Interviewer: The target is putative ripening-related protein 6 from Cryptomeria japonica.

Its sequence is: MMMTMCTSASERRGRLTVNSFEKGGDGGGPSACDGHFHSNKEHWVALPPPTFHHNSNCFRKVKISARGKSTVATVIDECAKPCKDDIVDASESVWKALGVHPGSNDFGLMPITWHFIS

The starting binder is a nanobody: QVQLQESGGGLVQAGGSLRLSCAASGSTSNIIAMGWYRQAPGKEREFVATITSEGLPVYADSVKGRFTISRDNAKNTVYLQMNSLKPEDTAVYYCAVLRGPSDRGGQPDTYWGQGTQVTVSS

Here is the predicted structure of the unmutated complex.
């Protein structure tokens, strides 16, 4: 209801972390949305429990913005470790799309804005 | 592109059953998972169930034991058998498909059907 009358009510502030969605990675078991492991070369995110909302946001797309760049990723998992409510836990490919490579000092934690787009 | 066609919705009395179908056509070579979501008037879209190409289902707690998801991989069709229906199950039910990257790479993508109405009267 509010969403149809607001110009930017859906934009969220948060922090990007890094997760492995692959078997044997540090992300734990298979993804909560589909029971699969996924390649870190694809744009995936895991969301904390309040934002994941009991799988309701599975398969939705999110637009993530940082450092003047944006990319789109797909919600596929719940953040299994203790996650602060403002976390978006993303594959390495999302980081690269935002211009942050694994060797840089900023890799692994940075401020973002984001919103659901589907 | 993937096109989705839902069918099987309708009006049913509480305690009754319905079976939904959703057929995927078009670029269907790498469908990872198919599933069902629902949305009642004035509520947010709610997860119902998903099933992988290997046949592994995931259910929302509110439908476990009453709903069964299945798929026919040869037809790229997903089914939702809904038993012991309650008025609270009244919603538009949407088919969803998660497709992986194409042979030439790219990113996964999601496709949504137009929805089919399920109405459970008391």
């Amino acid at each position: 209801m509010m969403m149809t009358m607001c110009t930017s009510a859906s934009e969220r502030r948060g922090r990007l972390t890094v997760n492995s969605f692959e078997k044997g990675g540090d992300g734990g078991g298979p993804s909560a949305c589909d029971g699969h492991f996924h390649s870190n070369k694809e744009h995936w995110v895991a969301l904390p429990p309040p934002t994941f909302h009991h799988n309701s946001n599975c398969f939705r797309k999110v637009k993530i913005s940082a450092r003047g760049k944006s990319t789109v990723a797909t919600v596929i998992d719940e953040c299994a470790k203790p996650c602060k409510d403002d976390i978006v836990d993303a594959s390495e490919s999302v980081w690269k799309a935002l211009g942050v490579h694994p060797g840089s000092n900023d890799f692994g934690l940075m401020p973002i804005t984001w919103h659901f787009i589907s | 592109q993937v096109q989705l066609q839902e069918s099987g919705g309708g009006l049913v009395q509480a305690g009754g059953s319905l079976r939904l179908s959703c057929a995927a056509s078009g670029s269907t070579s790498n469908i990872i998972a198919m599933g069902w979501y629902r949305q009642a008037p004035g509520k947010e879209r709610e997860f119902v169930a998903t099933i992988t190409s290997e046949g592994l289902p995931v259910y929302a707690d509110s439908v476990k034991g009453r709903f069964t998801i299945s798929r026919d991989n040869a037809k790229n069709t997903v089914y939702l058998q809904m038993n012991s229906l309650k008025p609270e199950d009244t919603a538009v039910y949407y088919c969803a498909v998660l497709r992986g990257p194409s042979d030439r790479g790219g990113q996964p993508d999601t496709y949504w059907g137009q929805g089919t109405q399920v109405t459970v009267s008391s």

All structures and outcomes here are computed predictions, not measurements, and real binding may differ.

What happens when the binder's proline 108 changes to isoleucine?

Designer: The modelled interaction gets much weaker. In the starting design, our baseline, Pro108 sits in the CDR3 loop and rests against the target's Glu42 and Trp44. With isoleucine, the model cannot place the binder reliably. Proline's ring restrains the backbone and often fits well against an aromatic side chain. Isoleucine is also nonpolar, but probably cannot reproduce that shape and stiffness.

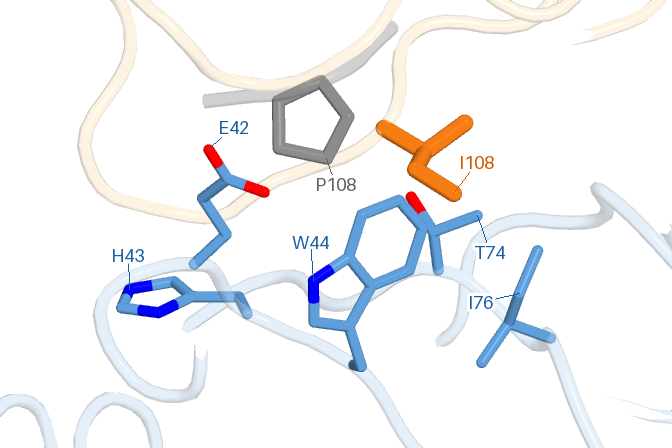
Proline 108 to isoleucine, laid onto the earlier design's pose, with the old side chain gray, the new one orange, and target residues including Glu42 and Trp44 blue. In every panel, a dashed line is a polar contact in that particular model; the text goes by what most predictions agree on, which may be fewer bonds.

Interviewer: What about its neighbour in CDR3, glutamine 107 to lysine?

Designer: That ranks far worse than the baseline. Gln107 lies against the target's Glu42 and His43 and hydrogen bonds to the His43 backbone, while the lysine variant has no dependable binding arrangement. A positive charge near a glutamate looks attractive, but glutamine's amide can both donate and accept hydrogen bonds, and lysine may be unable to match its geometry.

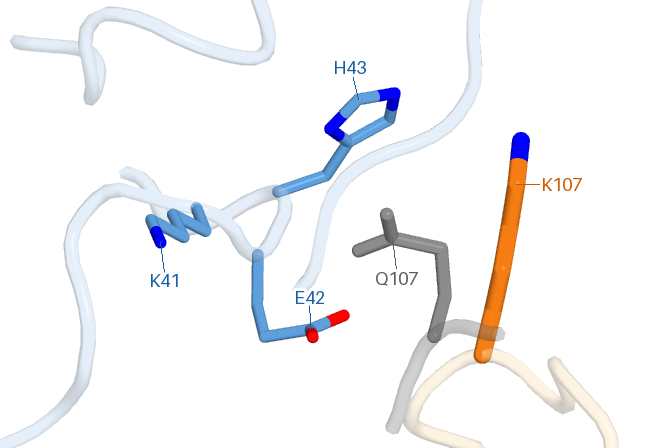
Glutamine 107 to lysine, beside the target's Lys41, Glu42 and His43.

Interviewer: And glutamine 107 to tryptophan?

Designer: By the model, this variant is much less likely to bind. Its placement is too uncertain to say what replaces the glutamine's contacts. Tryptophan offers a broad surface for packing, but it is rigid and bulky. Taken with lysine, it suggests that this stretch of target backbone suits a slim, neutral amide. Gln107 stays.

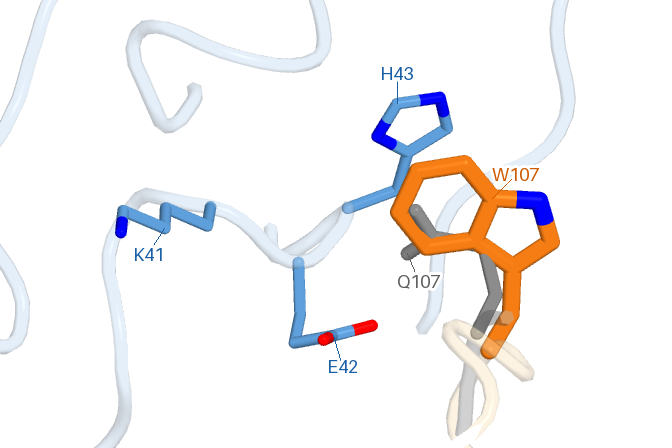
Glutamine 107 to tryptophan, with target residues Lys41, Glu42 and His43.

Interviewer: In the binder's CDR2, how does threonine 52 to aspartate fare?

Designer: Predicted affinity decreases sharply. Thr52 touches the target's Asp34 and His36, and with aspartate no convincing complex emerges. The substitution would put a negative charge beside Asp34, which is already negative, so repulsion is a plausible cause.

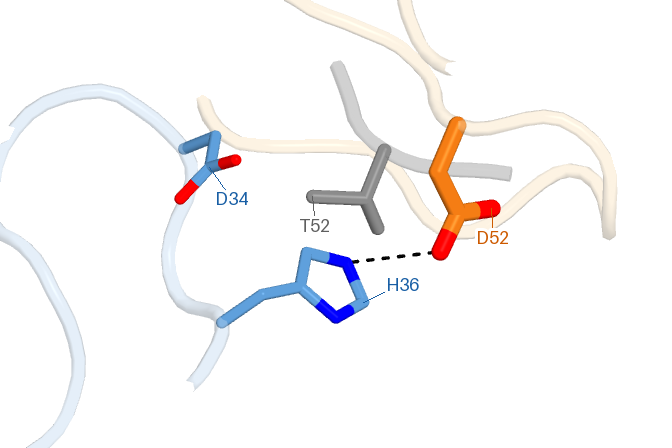
Threonine 52 to aspartate, next to the target's Asp34 and His36.

Interviewer: The next step is threonine 110 to tyrosine. What does that do?

Designer: It is predicted to destabilize the complex severely. Thr110, in CDR3, leans on the target's Phe59 and hydrogen bonds to its backbone. The tyrosine variant finds no clear position on the target. Both side chains carry a hydroxyl, but tyrosine holds it at the far end of a large ring, probably too far out for the same close approach.

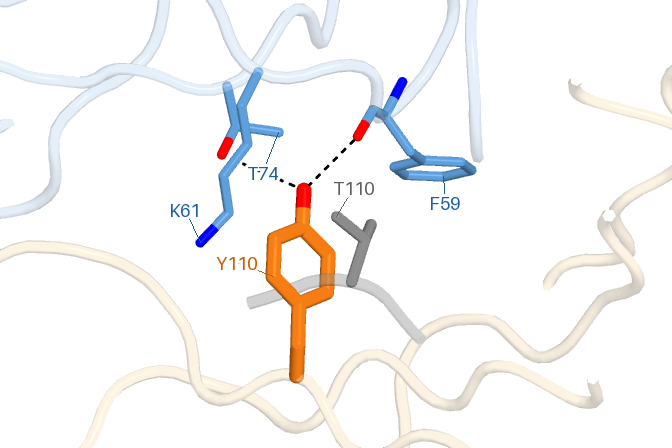
Threonine 110 to tyrosine, with the target's Phe59, Lys61 and Thr74.

Interviewer: How about leucine 98 to tyrosine?

Designer: The design ranks far worse. The baseline's Leu98, in CDR3, nestles against the target's Trp44 and Phe59, a natural match between a nonpolar side chain and aromatic rings. With tyrosine, the prediction is too unsure to give contacts. My inference is that the patch has little room for a longer, flat side chain with a polar tip.

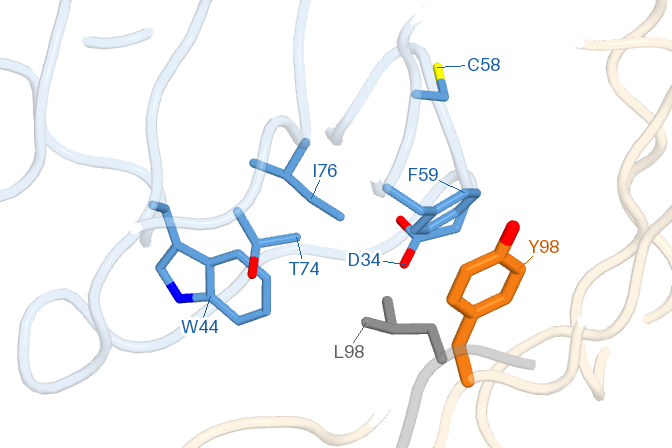
Leucine 98 to tyrosine, among target residues including Trp44, Phe59 and Ile76.

Interviewer: What comes of proline 108 to histidine?

Designer: Binding becomes much less likely, by the model. The proline's packing against the target's Glu42 and Trp44 gives way to an uncertain arrangement. Histidine could in principle stack on tryptophan or hydrogen bond to glutamate, but like isoleucine it is larger than proline and frees the backbone. Both results point to a need for proline's compact ring.

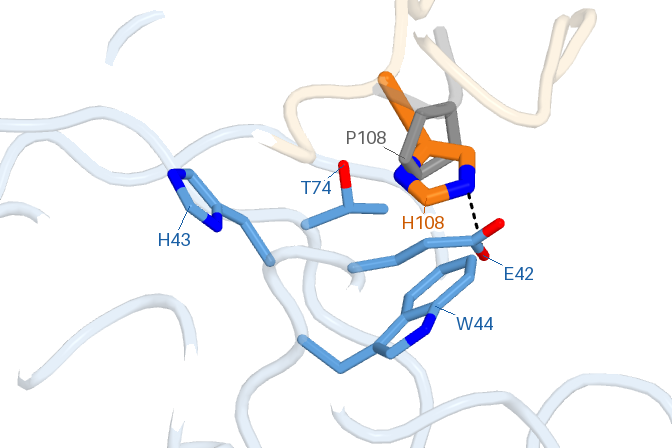
Proline 108 to histidine, near the target's Glu42, His43, Trp44 and Thr74.

Interviewer: And threonine 110 to serine?

Designer: Predicted affinity is essentially unchanged. Like threonine, Ser110 touches the target's Phe59 and hydrogen bonds to its backbone. Serine lacks threonine's methyl group but holds its hydroxyl at the same reach, which seems sufficient in this design. With no clear gain, the baseline keeps Thr110.

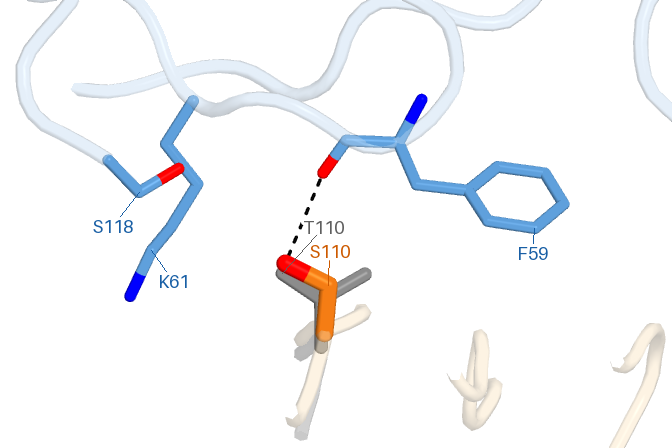
Threonine 110 to serine, with target residues Phe59, Lys61 and Ser118.

Interviewer: Elsewhere in CDR3, what does proline 101 to alanine do?

Designer: It makes the modelled interaction far weaker. Pro101 rests on the target's Glu42, and the alanine variant cannot be placed with any certainty. Alanine offers less surface and allows more backbone motion, so the loop may lose a shape that presents its other residues to the target.

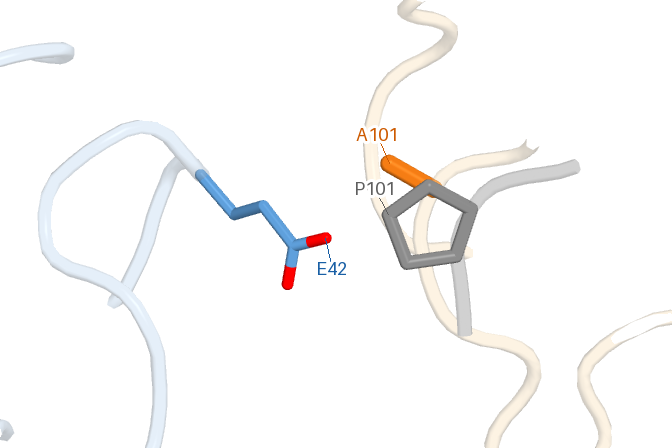
Proline 101 to alanine, beside the target's Glu42.

Interviewer: What happens with valine 58 to isoleucine, in the binder's CDR2?

Designer: Predicted affinity increases, and this becomes the new baseline. Val58 only grazes the target's Ala32, Cys33 and Asn55, whereas Ile58 settles against Asp34. Isoleucine keeps valine's branched shape and adds a carbon, which probably lets it close a small gap. Even a charged residue such as aspartate has carbon atoms for a nonpolar side chain to lie against.

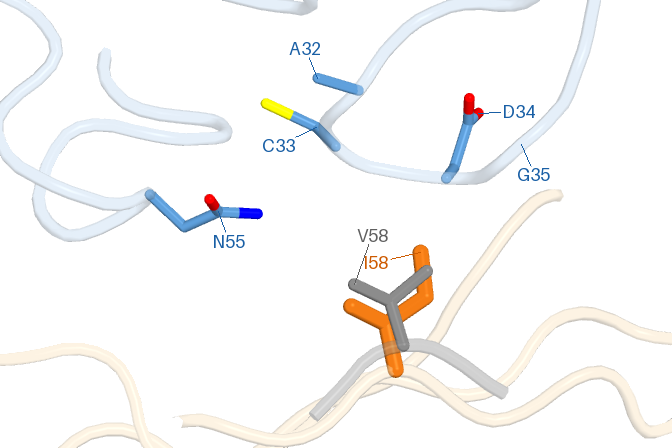
Valine 58 to isoleucine, with target residues including Ala32, Cys33, Asp34 and Asn55.

Interviewer: With Ile58 carried forward, how does glycine 106 to threonine compare?

Designer: It ranks about the same, so the glycine stays. Gly106, in CDR3, just brushes the target's Glu42, and threonine makes no consistent contact with the target. The added side chain appears to be tolerated but has no partner to engage.

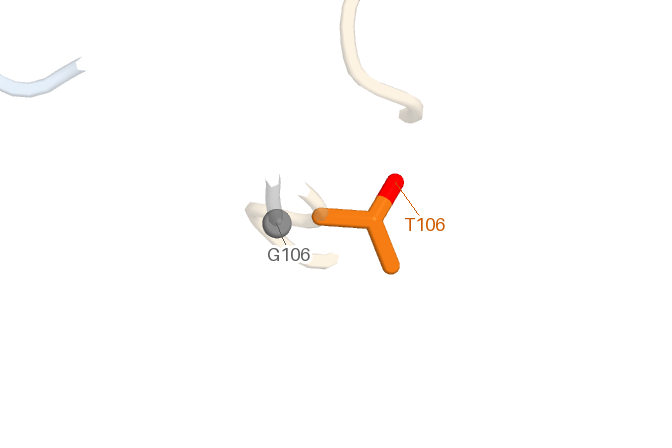
Glycine 106 to threonine, with no target residue near enough to be drawn.

Interviewer: What about threonine 110 to serine, now on the Ile58 baseline?

Designer: This time it ranks far worse. Ser110 still lies against the target's Phe59 and bonds to its backbone, so the local contacts do not explain the drop. Farther away, the binder's Ile32 loses touch with the target's His38, and the binder's Gln107 loses a hydrogen bond that it makes to the target's Lys41 backbone in this baseline. The binder may sit a little differently overall. A substitution that is neutral in one design need not be neutral in a close relative, and Thr110 stays.

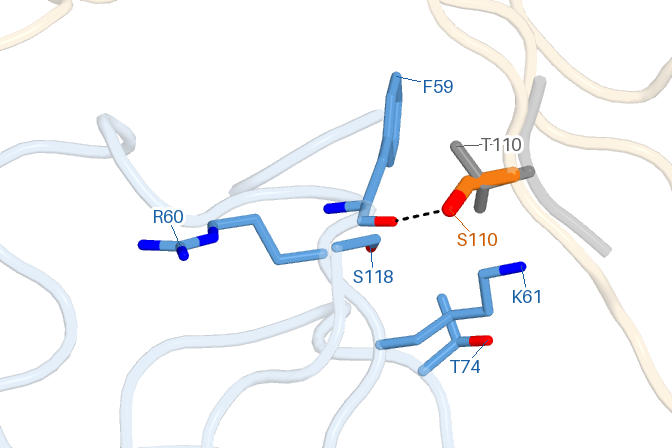
Threonine 110 to serine, near target residues including Phe59, Arg60 and Lys61.

Interviewer: How does proline 101 to glutamine turn out?

Designer: The modelled interaction gets weaker. Gln101 keeps the contact with the target's Glu42 and adds a hydrogen bond to it from its own backbone. The binder also gains a backbone hydrogen bond from Gly106 to the target's His43, and its Gln107 and Pro108 reach the target's Val72 and Thr74, respectively.

In exchange, Gln107 lets go of the target's Lys41 and Glu42, and the binder's Ala33 comes off the target's Phe59. The loop seems to rearrange without its proline, and the new contacts apparently do not repay the cost. The baseline keeps Pro101.

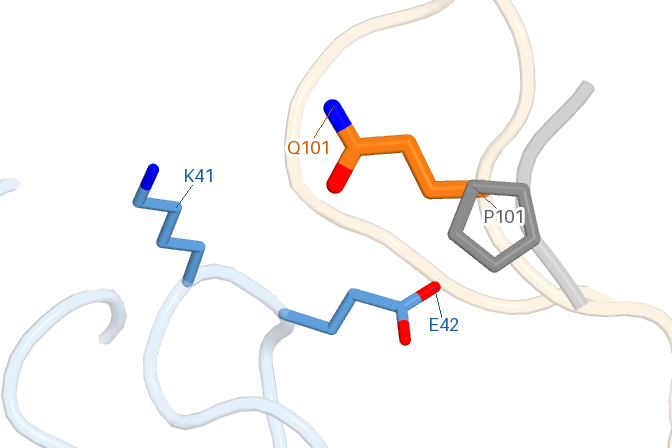
Proline 101 to glutamine, with the target's Lys41 and Glu42.

Interviewer: What is the effect of leucine 98 to aspartate?

Designer: A large decrease in predicted affinity. Where leucine covers the target's Trp44 and Phe59, aspartate leaves the model without a trustworthy complex. Burying a short, charged side chain against those rings would be costly. Together with the tyrosine result, this suggests the site needs both leucine's nonpolar character and its moderate size.

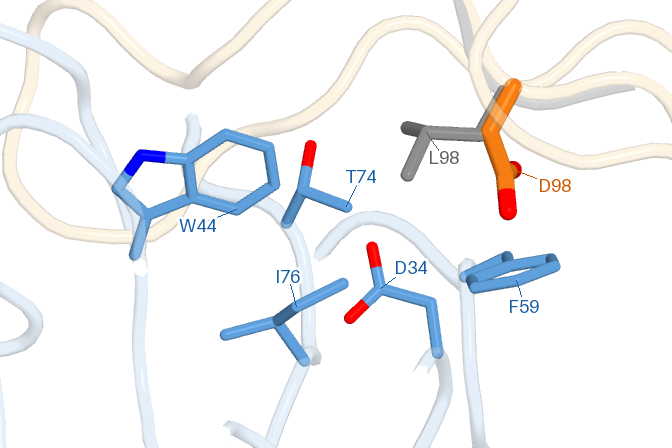
Leucine 98 to aspartate, laid onto the earlier design's pose, with target residues including Trp44 and Phe59.

Interviewer: And proline 101 to isoleucine?

Designer: That is predicted to destabilize the complex greatly. Proline's contact with the target's Glu42 has no clear successor, because the binder's position becomes uncertain. Small, polar and bulky nonpolar replacements all rank below proline here, so its hold on the backbone is the likeliest thing they lack.

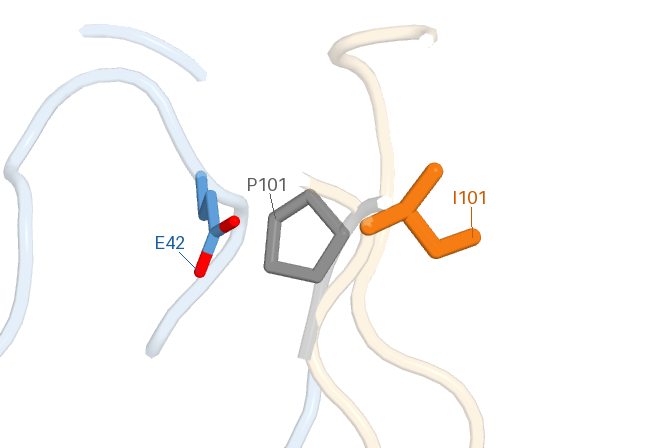
Proline 101 to isoleucine, next to the target's Glu42.

Interviewer: Back in CDR2, what does threonine 52 to asparagine do?

Designer: The modelled interaction gets much stronger, and Asn52 joins Ile58 in the baseline. It keeps threonine's packing against the target's Asp34 and His36, and adds hydrogen bonds to the Asp34 backbone and to His36. Its neutral amide reaches farther than threonine's hydroxyl, which probably lets it bridge these partners. Elsewhere, the binder's Glu54 and Gln107 give up hydrogen bonds to the target's His36 and Lys41, respectively, so neither bond appears essential.

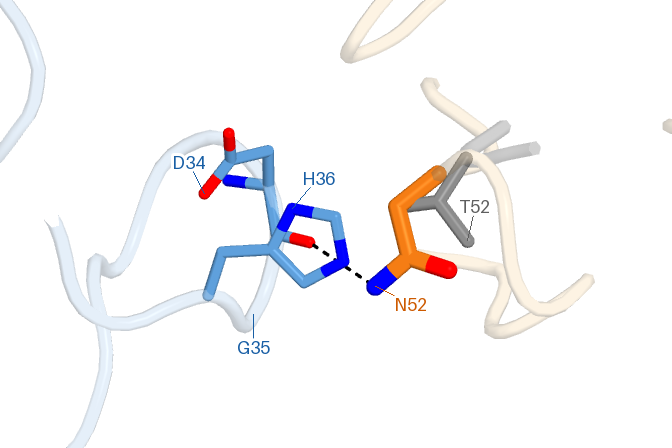
Threonine 52 to asparagine, with the target's Asp34, Gly35 and His36.

Interviewer: From there, what about asparagine 52 to aspartate?

Designer: The model makes binding far less likely, so Asn52 stays. Asp52 still touches the target's His36 and hydrogen bonds to it, but loses both the packing and the backbone bond with Asp34. The two side chains are almost the same shape, yet aspartate cannot donate a hydrogen bond to a backbone carbonyl, and its charge probably repels Asp34. That agrees with the earlier aspartate result at this position.

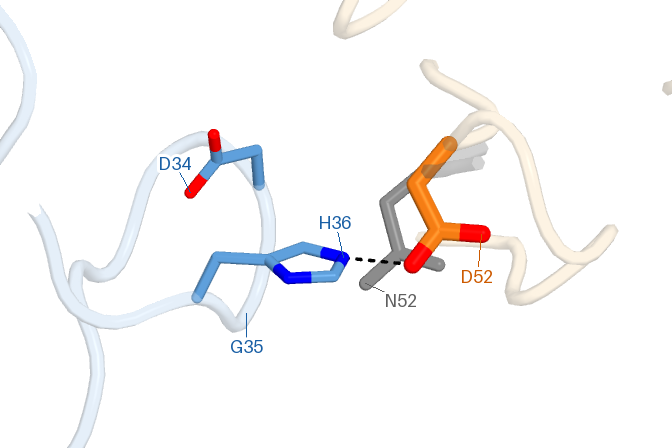
Asparagine 52 to aspartate, beside target residues Asp34, Gly35 and His36.

Interviewer: Which design ranks best overall?

Designer: The one combining valine 58 to isoleucine with threonine 52 to asparagine. It ranks far better than the start, and its interface is predicted with confidence.

Its sequence is: QVQLQESGGGLVQAGGSLRLSCAASGSTSNIIAMGWYRQAPGKEREFVATINSEGLPIYADSVKGRFTISRDNAKNTVYLQMNSLKPEDTAVYYCAVLRGPSDRGGQPDTYWGQGTQVTVSS

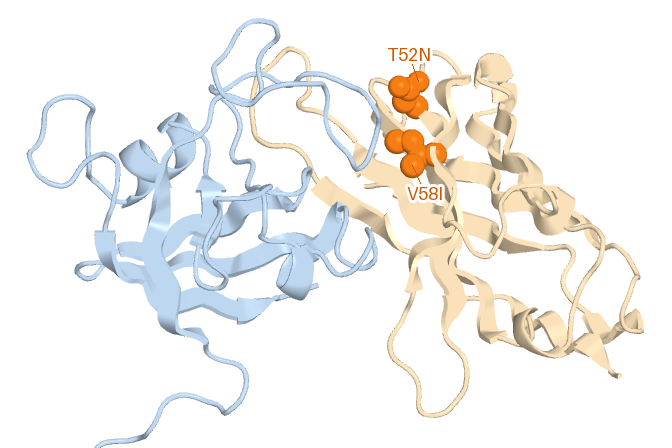
The whole final complex, with the target pale blue, the binder pale orange, and the changed side chains, Asn52 and Ile58, as orange spheres.

Interviewer: So what does this target want from a binder?

Designer: Along the target's loop around Asp34 and His36, the predictions favor uncharged side chains with enough reach: asparagine at binder position 52 for hydrogen bonding, and isoleucine at 58 for packing. Against the target's Trp44 and Phe59, they favor a medium-sized nonpolar residue, Leu98, while the short Thr110 bonds to the Phe59 backbone. Around the target's Glu42 and His43, they favor the amide of Gln107 and the rigid Pro101 and Pro108.

Other modelled contacts support these, though no step tests them. The binder's Ile32, Ala33 and Phe47 meet the target's His38, Phe59 and Asn55, respectively, its Tyr37 and Thr50 hydrogen bond to the target's backbone, and its Asp109 forms a salt bridge with the target's Lys61.

The predictions argue against negative charge at binder positions 52 and 98, large aromatic rings at 98, 107 and 110, lysine at 107, and replacing either of those prolines. Serine at 110 is unreliable, so threonine is the favored choice there.